# Nanobody substitutions against the HPr-like protein Crh

Target, the HPr-like protein Crh from Oscillospiraceae: MIRVKITDRNGLHARPAGLVTSIAQAYPGEVFLEKGHERCNAKNIFAVMALEAEYGDFVNVIACGKNSEKIEKEIEKAIQGFDEASSGERSF

Starting nanobody, numbered sequentially along the chain: QVQLQESGGGLVQAGGSLRLSCVASGRISSNNIMVWFRQAPGKERKFVAAILGGTTVYAESVKGRFTISRDNAKNTVHLQMNSLKPEDTAVYYCHSFNVVTLPEYWGKGTQVTVSS

Structure prediction before any mutation:
Amino acid sequence: MIRVKITDRNGLHARPAGLVTSIAQAYPGEVFLEKGHERCNAKNIFAVMALEAEYGDFVNVIACGKNSEKIEKEIEKAIQGFDEASSGERSF
Amino acid sequence: QVQLQESGGGLVQAGGSLRLSCVASGRISSNNIMVWFRQAPGKERKFVAAILGGTTVYAESVKGRFTISRDNAKNTVHLQMNSLKPEDTAVYYCHSFNVVTLPEYWGKGTQVTVSS
């Protein structure tokens, strides 16, 4: 489990939510995001969006299984905008 | 490349309704999640509603009052806003992300002002 601060001013909007979901879906074990007492299945983009995680919020990333720490760090990078899937440009 | 253009904003009294539209000028597929965000003065952008493949999700603050819908033939997403409150006053942004190809897009926003 790792605790991640939302540093994107648009919060956990569709781009990071979609990237988180892609990473989680490729992982064979369970993956959860948790904000306060709300927990969601990170493999479901709608559940991630419905968490309503905003700029400055903290979310826990919880992967269950083999290589969980690696997957948690990949998800952290996606949440914070350091993902390799971007073209290297930060347009907004 | 996709450009998003919002319309339908304006001034409305509390309890009233507005219908926002977002028209895409490029190709939008079933793999594009379409999202409405809003930004009140001095605040960060906040999630309102999303639609992908006919499935919808809403922010808790708008459930039962707002409805998102999508017309793929017209490349258009709508936000029907009923029972409007002064707290709904914001610039409303259309936002899209293709979950397969990964580009994201934002519109320029449309102002909604709800007077008491």

All structures and binding effects here are computed predictions, not experimental measurements.

## 1. Phe97 to Asp

Phe97, in the binder's CDR3, rests against target Ala14, Arg15, Gly18 and Leu19. After its substitution by Asp, the binder is predicted to hold the target far more loosely than the parent, here the starting design.

No reliable bound structure emerges. Asp might have paired with Arg15, but a small charged group is probably a poor replacement for a ring covering a mostly nonpolar patch. Phe97 stays.

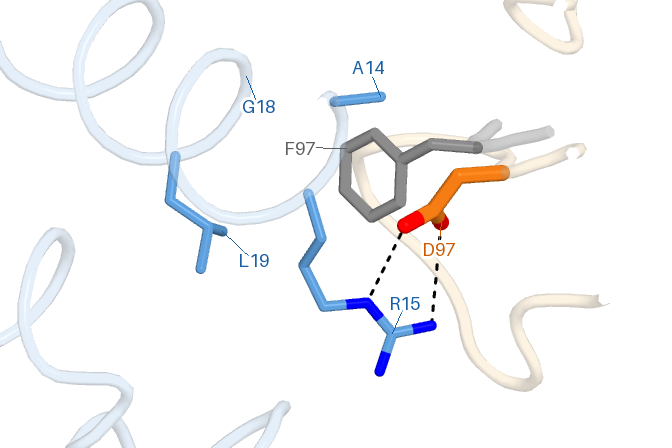
Binder Phe97 to Asp, with the old side chain in gray, the new one in orange, and target Ala14, Arg15, Gly18 and Leu19 in blue. These views use one predicted model apiece and draw its polar contacts as dashes; some don't hold up in repeat predictions, and the text doesn't count them.

## 2. Gly53 to Leu

Gly53, in the binder's CDR2, makes no consistent contact with the target. The predicted verdict on the Leu variant is detrimental.

Its placement on the target is uncertain, so contacts do not explain the loss. The loop may need a backbone shape that glycine adopts more easily. The parent is kept.

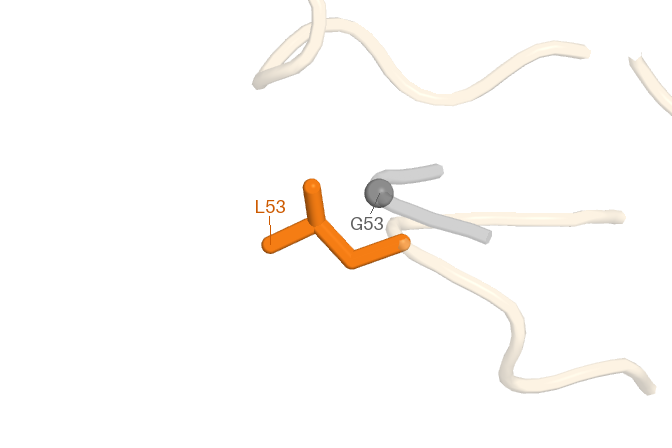
Binder Gly53 to Leu, with no target residue near enough to be drawn.

## 3. Leu102 to Ile

Binder Leu102, in CDR3, lies against target Leu19. With Ile in its place, predicted binding goes down sharply.

The variant has no dependable pose. Both residues are nonpolar and equal in size, so shape is the likely cause: Ile branches next to the backbone, which may disturb the loop or its fit against Leu19. The substitution is dropped.

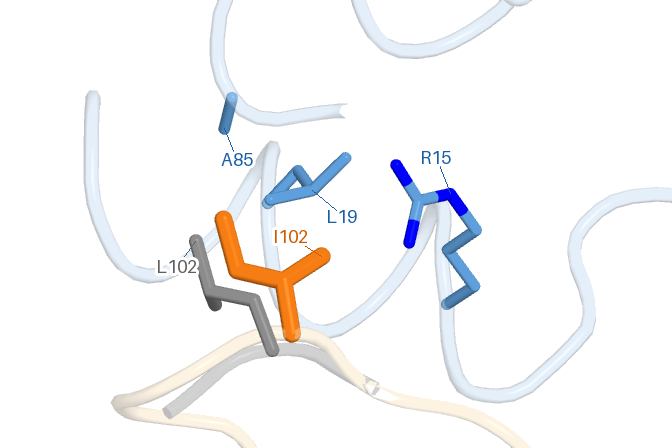
Binder Leu102 to Ile, laid onto the parent's pose, with target Arg15, Leu19 and Ala85.

## 4. Thr55 to Glu, Ala59 to Thr, Phe97 to His and Val99 to Thr

In the binder's CDR2, Thr55 leans on target Phe46 and Ala59 grazes target Glu52. In CDR3, Phe97 covers target Ala14, Arg15, Gly18 and Leu19, while Val99 just reaches target Ile45. Together, the four substitutions seem to hurt predicted binding.

The new contacts cannot be assigned. Each substitution adds polarity, mostly opposite nonpolar target surface, which may explain the loss, though none can be blamed individually. The parent stands.

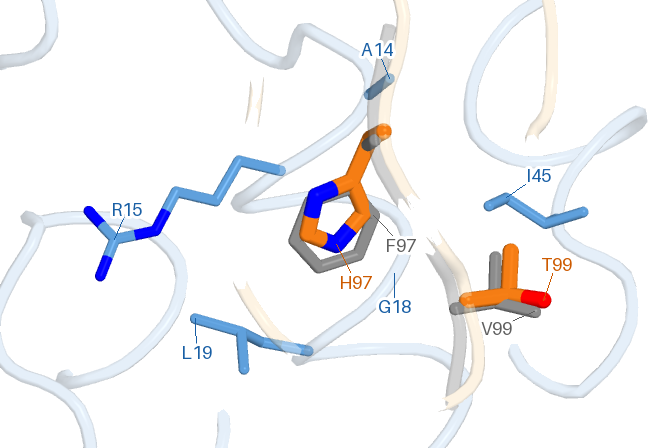
Binder Phe97 to His and Val99 to Thr, with target Ala14, Arg15, Gly18, Leu19 and Ile45.

## 5. Leu102 to Asp

This variant puts an acid where binder Leu102 meets target Leu19. After the substitution, the modelled hold on the target is much looser than the parent's.

No trustworthy pose results. A short carboxylate side chain would probably give up water near Leu19 and gain little packing in return, and nearby target Arg15 apparently does not compensate. Asp is not carried forward.

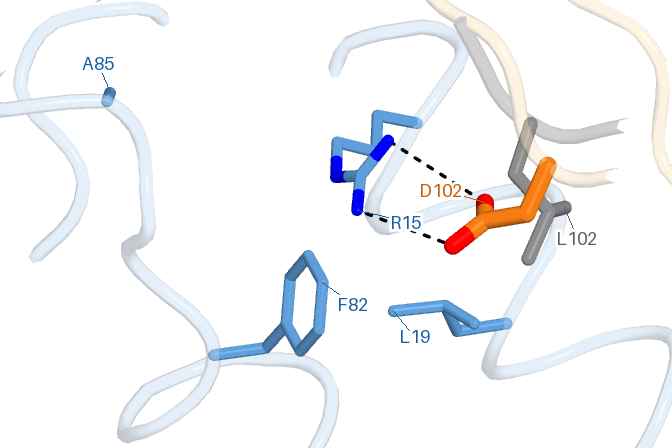
Binder Leu102 to Asp, with target Arg15, Leu19, Phe82 and Ala85.

## 6. Ile33 to Leu

Ile33, in the binder's CDR1, touches target Ile45. The computed verdict on the Leu variant is beneficial.

Leu33 sits against target Ala14 and Met49 instead. In the binder's framework, Phe37 gains contact with target Ala14, and Arg45 with target Asn10. Moving the branch one carbon outward seems to let the side chain bridge a target loop and helix, perhaps seating the framework better too. This variant becomes the parent.

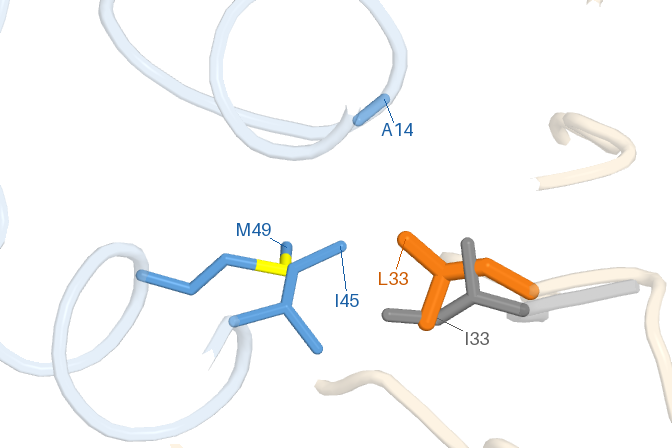
Binder Ile33 to Leu, with target Ala14, Ile45 and Met49.

## 7. Ala59 to Trp

Binder Ala59, in CDR2, only brushes target Glu52. If it becomes Trp, predicted binding falls steeply.

The bound arrangement is unresolved. A large indole may not fit beside this acidic target loop, where neighbouring binder Glu60 makes a backbone hydrogen bond to Glu52. Ala59 stays.

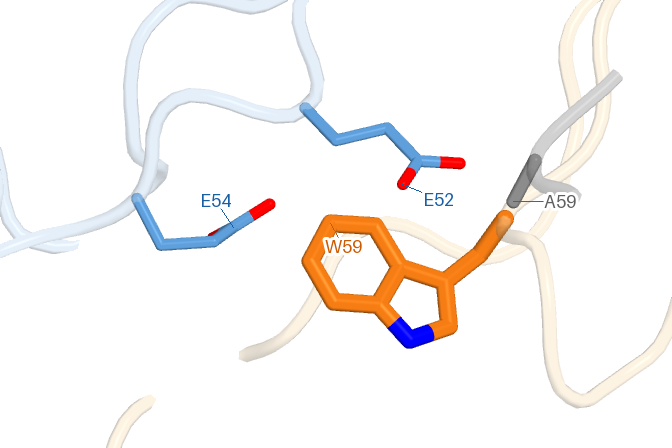
Binder Ala59 to Trp, with target Glu52 and Glu54.

## 8. Thr55 to Gly

Binder Thr55, in CDR2, rests on the ring of target Phe46. Substituting Gly seems to help predicted binding greatly.

Gly55 only skims Phe46 and no new contact appears, so contacts alone do not explain the gain. Glycine may ease the CDR2 turn, or remove a hydroxyl group awkwardly placed beside the ring. The new parent carries Leu33 and Gly55.

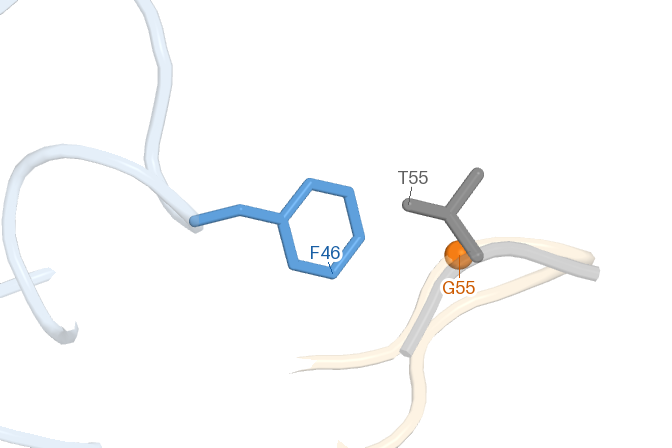
Binder Thr55 to Gly, with target Phe46.

## 9. Leu33 to Phe

Binder Leu33 spans target Ala14 and Met49. After Leu33 to Phe, the binder is expected to hold the target more loosely than the parent does.

The ring touches target Ile45, Phe46 and Met49 but leaves Ala14. Binder Phe97, Val99 and Leu102 gain contacts with target Met49, Gly18 and Arg15, respectively, while binder Phe37, Ala50 and Leu52 lose theirs with target Ala14, Met49 and Phe46. The extra bulk may tilt the interface toward CDR3 at the expense of the framework and CDR2. Leu33 is kept.

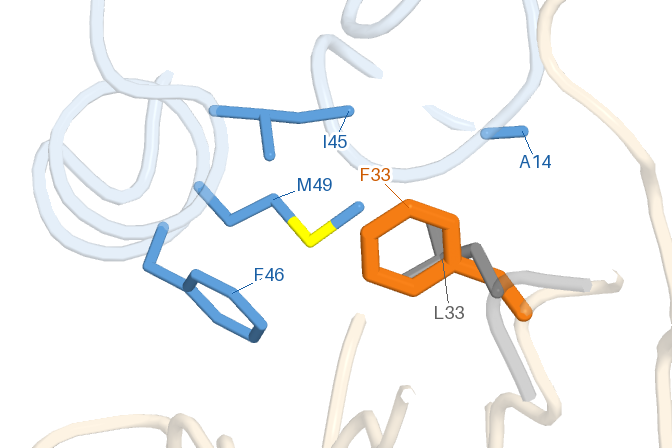
Binder Leu33 to Phe, with target Ala14, Ile45, Phe46 and Met49.

## 10. Val57 to Ile

Binder Val57, in CDR2, nestles among Phe46, Met49 and Ala50 on a target helix. The Ile variant is predicted to be strongly detrimental.

Ile57 keeps the same partners, and binder Glu104 gains a salt bridge to target Arg15. However, binder Leu33 loses target Ala14, and binder Ala50 loses target Met49. One extra carbon in a snug site plausibly pushes neighbouring surfaces apart. Val57 stays.

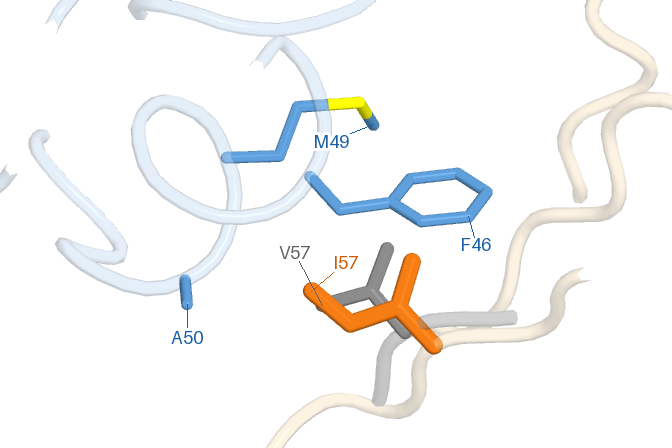
Binder Val57 to Ile, with target Phe46, Met49 and Ala50.

## 11. Ile28 to Leu, Val99 to Leu, Leu102 to Arg and Pro103 to Leu

Binder Ile28 in CDR1 and Pro103 in CDR3 have no lasting target contact, and Val99 grazes target Ile45. Binder Leu102 touches target Leu19 and makes a backbone hydrogen bond to target Arg15. With all four substitutions, predicted binding goes up.

Arg102 keeps both interactions, probably by laying the nonpolar stem of its side chain against Leu19. Leu99 lightly touches target Gly18 and Ile45, Leu28 and Leu103 remain without steady partners, and binder His95 loses its packing against target Ala14. These contacts do not explain the gain, and no single substitution can take the credit. All four pass into the parent.

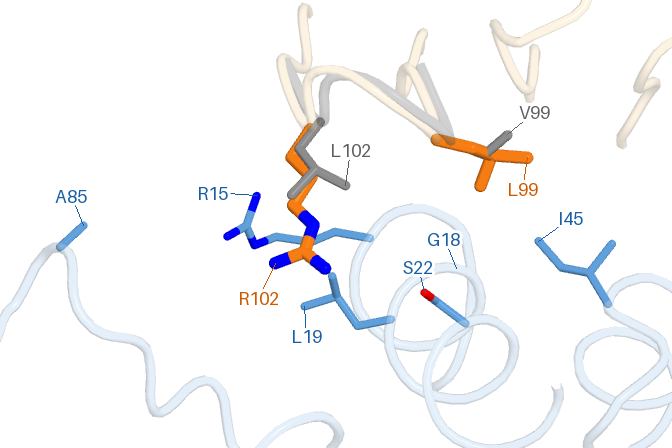
Binder Leu102 to Arg and Val99 to Leu, with target Arg15, Gly18, Leu19, Ser22, Ile45 and Ala85.

## 12. Leu33 to Phe in the updated parent

Binder Leu33 still contacts target Ala14 and Met49, now alongside an altered CDR3. In this setting, Phe seems neutral for predicted binding.

The ring keeps both partners and adds target Ile45. Binder Phe37 trades target Asn10 for Met49, binder Lys46 forms a salt bridge with target Glu54, and binder His95 meets target His13. Binder Phe47 and Ala50 lose target His13 and Met49, respectively. Retaining Ala14 may be why Phe is tolerated this time, a sign that a substitution's effect depends on its surroundings. The parent keeps Leu33.

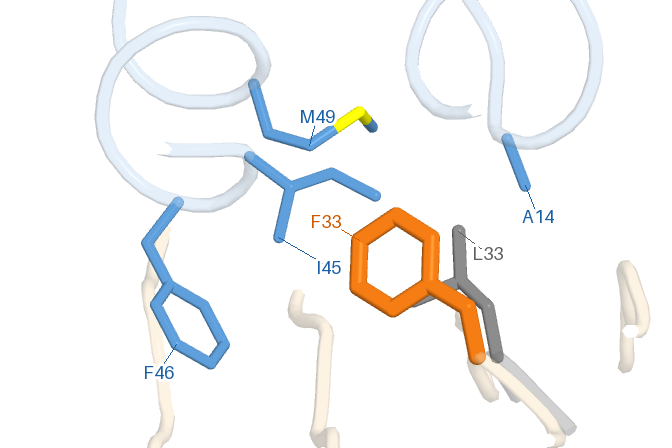
Binder Leu33 to Phe, with target Ala14, Ile45, Phe46 and Met49.

## 13. Leu33 to Ala

This substitution trims binder Leu33, which reaches target Ala14 and Met49, to a methyl group. The variant is predicted to grip the target far more loosely than the parent.

Ala33 has no consistent target contact. Binder Phe47 loses target His13, and binder Arg102 loses its backbone hydrogen bond to target Arg15. Binder Lys46 gains a salt bridge to target Glu54 and binder Phe97 touches target Gly18, but these apparently cannot offset a gap in the nonpolar center. Leu33 stays.

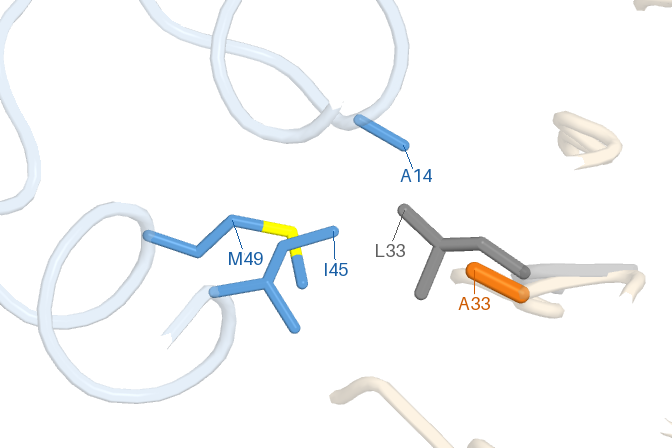
Binder Leu33 to Ala, with target Ala14, Ile45 and Met49.

## 14. Leu33 to Thr

Here a shorter, polar residue replaces binder Leu33 between target Ala14 and Met49. The modelled verdict is strongly detrimental.

Thr33 touches Ala14 but not Met49. Again binder Phe47 parts from target His13, and binder Arg102 loses its hydrogen bond to target Arg15. The position seems to need enough nonpolar reach to meet Ala14 and Met49 together, which also fits the results for Ile, Ala and both Phe variants. The parent is unchanged.

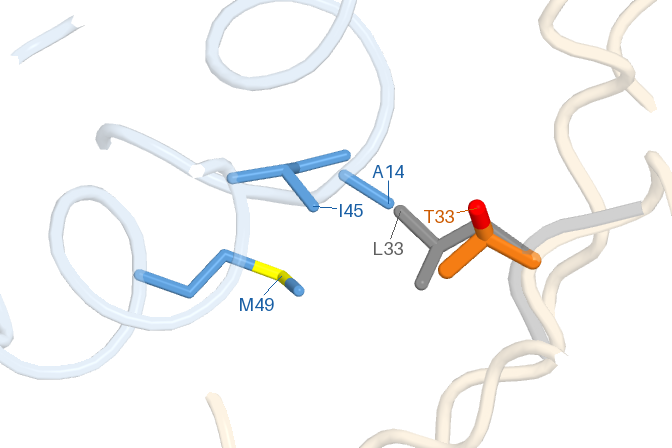
Binder Leu33 to Thr, with target Ala14, Ile45 and Met49.

## 15. Val57 to Trp

Binder Val57 fits against target Phe46, Met49 and Ala50. If Trp replaces it, expected binding drops sharply.

The variant cannot be placed reliably on the target. Since Ile also fares badly here, the likely problem is excess volume, even on a nonpolar surface. Val57 is retained.

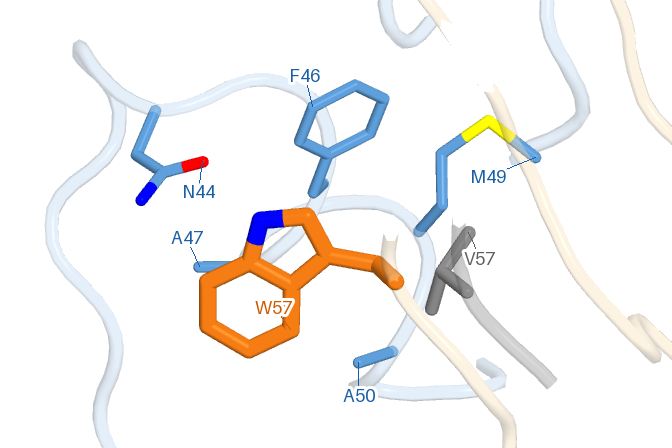
Binder Val57 to Trp, with target Asn44, Phe46, Ala47, Met49 and Ala50.

## 16. Glu104 to Arg

Binder Glu104, in CDR3, lies against target Arg15. Reversing its charge with Arg seems to hurt predicted binding severely.

No dependable pose is available. The parent has no steady salt bridge here, but its acid probably complements Arg15, whereas another arginine would repel it. Glu104 stays.

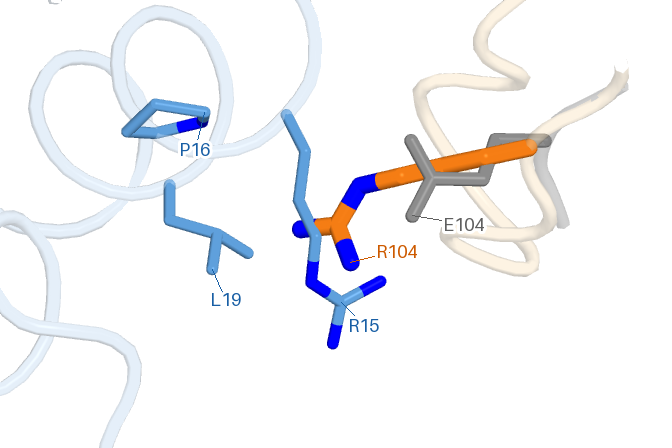
Binder Glu104 to Arg, laid onto the parent's pose, with target Arg15, Pro16 and Leu19.

## The best design and what Crh favors

Variant 11 is the best overall, with a confidently modelled interface and far better predicted binding than the start. It carries Ile28 to Leu, Ile33 to Leu, Thr55 to Gly, Val99 to Leu, Leu102 to Arg and Pro103 to Leu.

Final sequence: QVQLQESGGGLVQAGGSLRLSCVASGRLSSNNLMVWFRQAPGKERKFVAAILGGGTVYAESVKGRFTISRDNAKNTVHLQMNSLKPEDTAVYYCHSFNLVTRLEYWGKGTQVTVSS

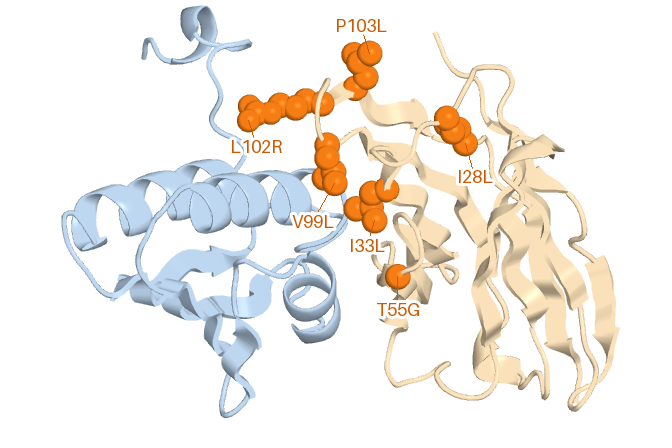
The whole final complex, with the target in pale blue, the binder in pale orange, and side chains that differ from the start as orange spheres.

The predictions favor a closely fitted nonpolar center. Binder Leu33 bridges target Ala14 and Met49, while compact Val57, flanked by binder Ala50 and Leu52, covers the target helix bearing Phe46 and Met49. Binder Phe97 lays a ring over target Ala14 and Arg15. The framework aromatics Phe37, Phe47 and Trp106, none of them varied, cover the target loop around Asn10 and His13. In CDR2, small residues are preferred: Gly at 53 and 55, and Ala at 59.

At the rim, the predictions favor acidic binder Glu104 beside target Arg15. Binder position 102 accommodates Leu or, in the combination tried, Arg, both able to reach target Leu19 without branching next to the backbone. Binder Glu44 forms a salt bridge with target Arg9 and binder Glu60 a backbone hydrogen bond to target Glu52, though their importance is untested.

In the binder, the predictions argue against extra bulk at 53, 57 or 59, short side chains at 33, Asp at 97 or 102, Ile at 102, and a positive charge at 104.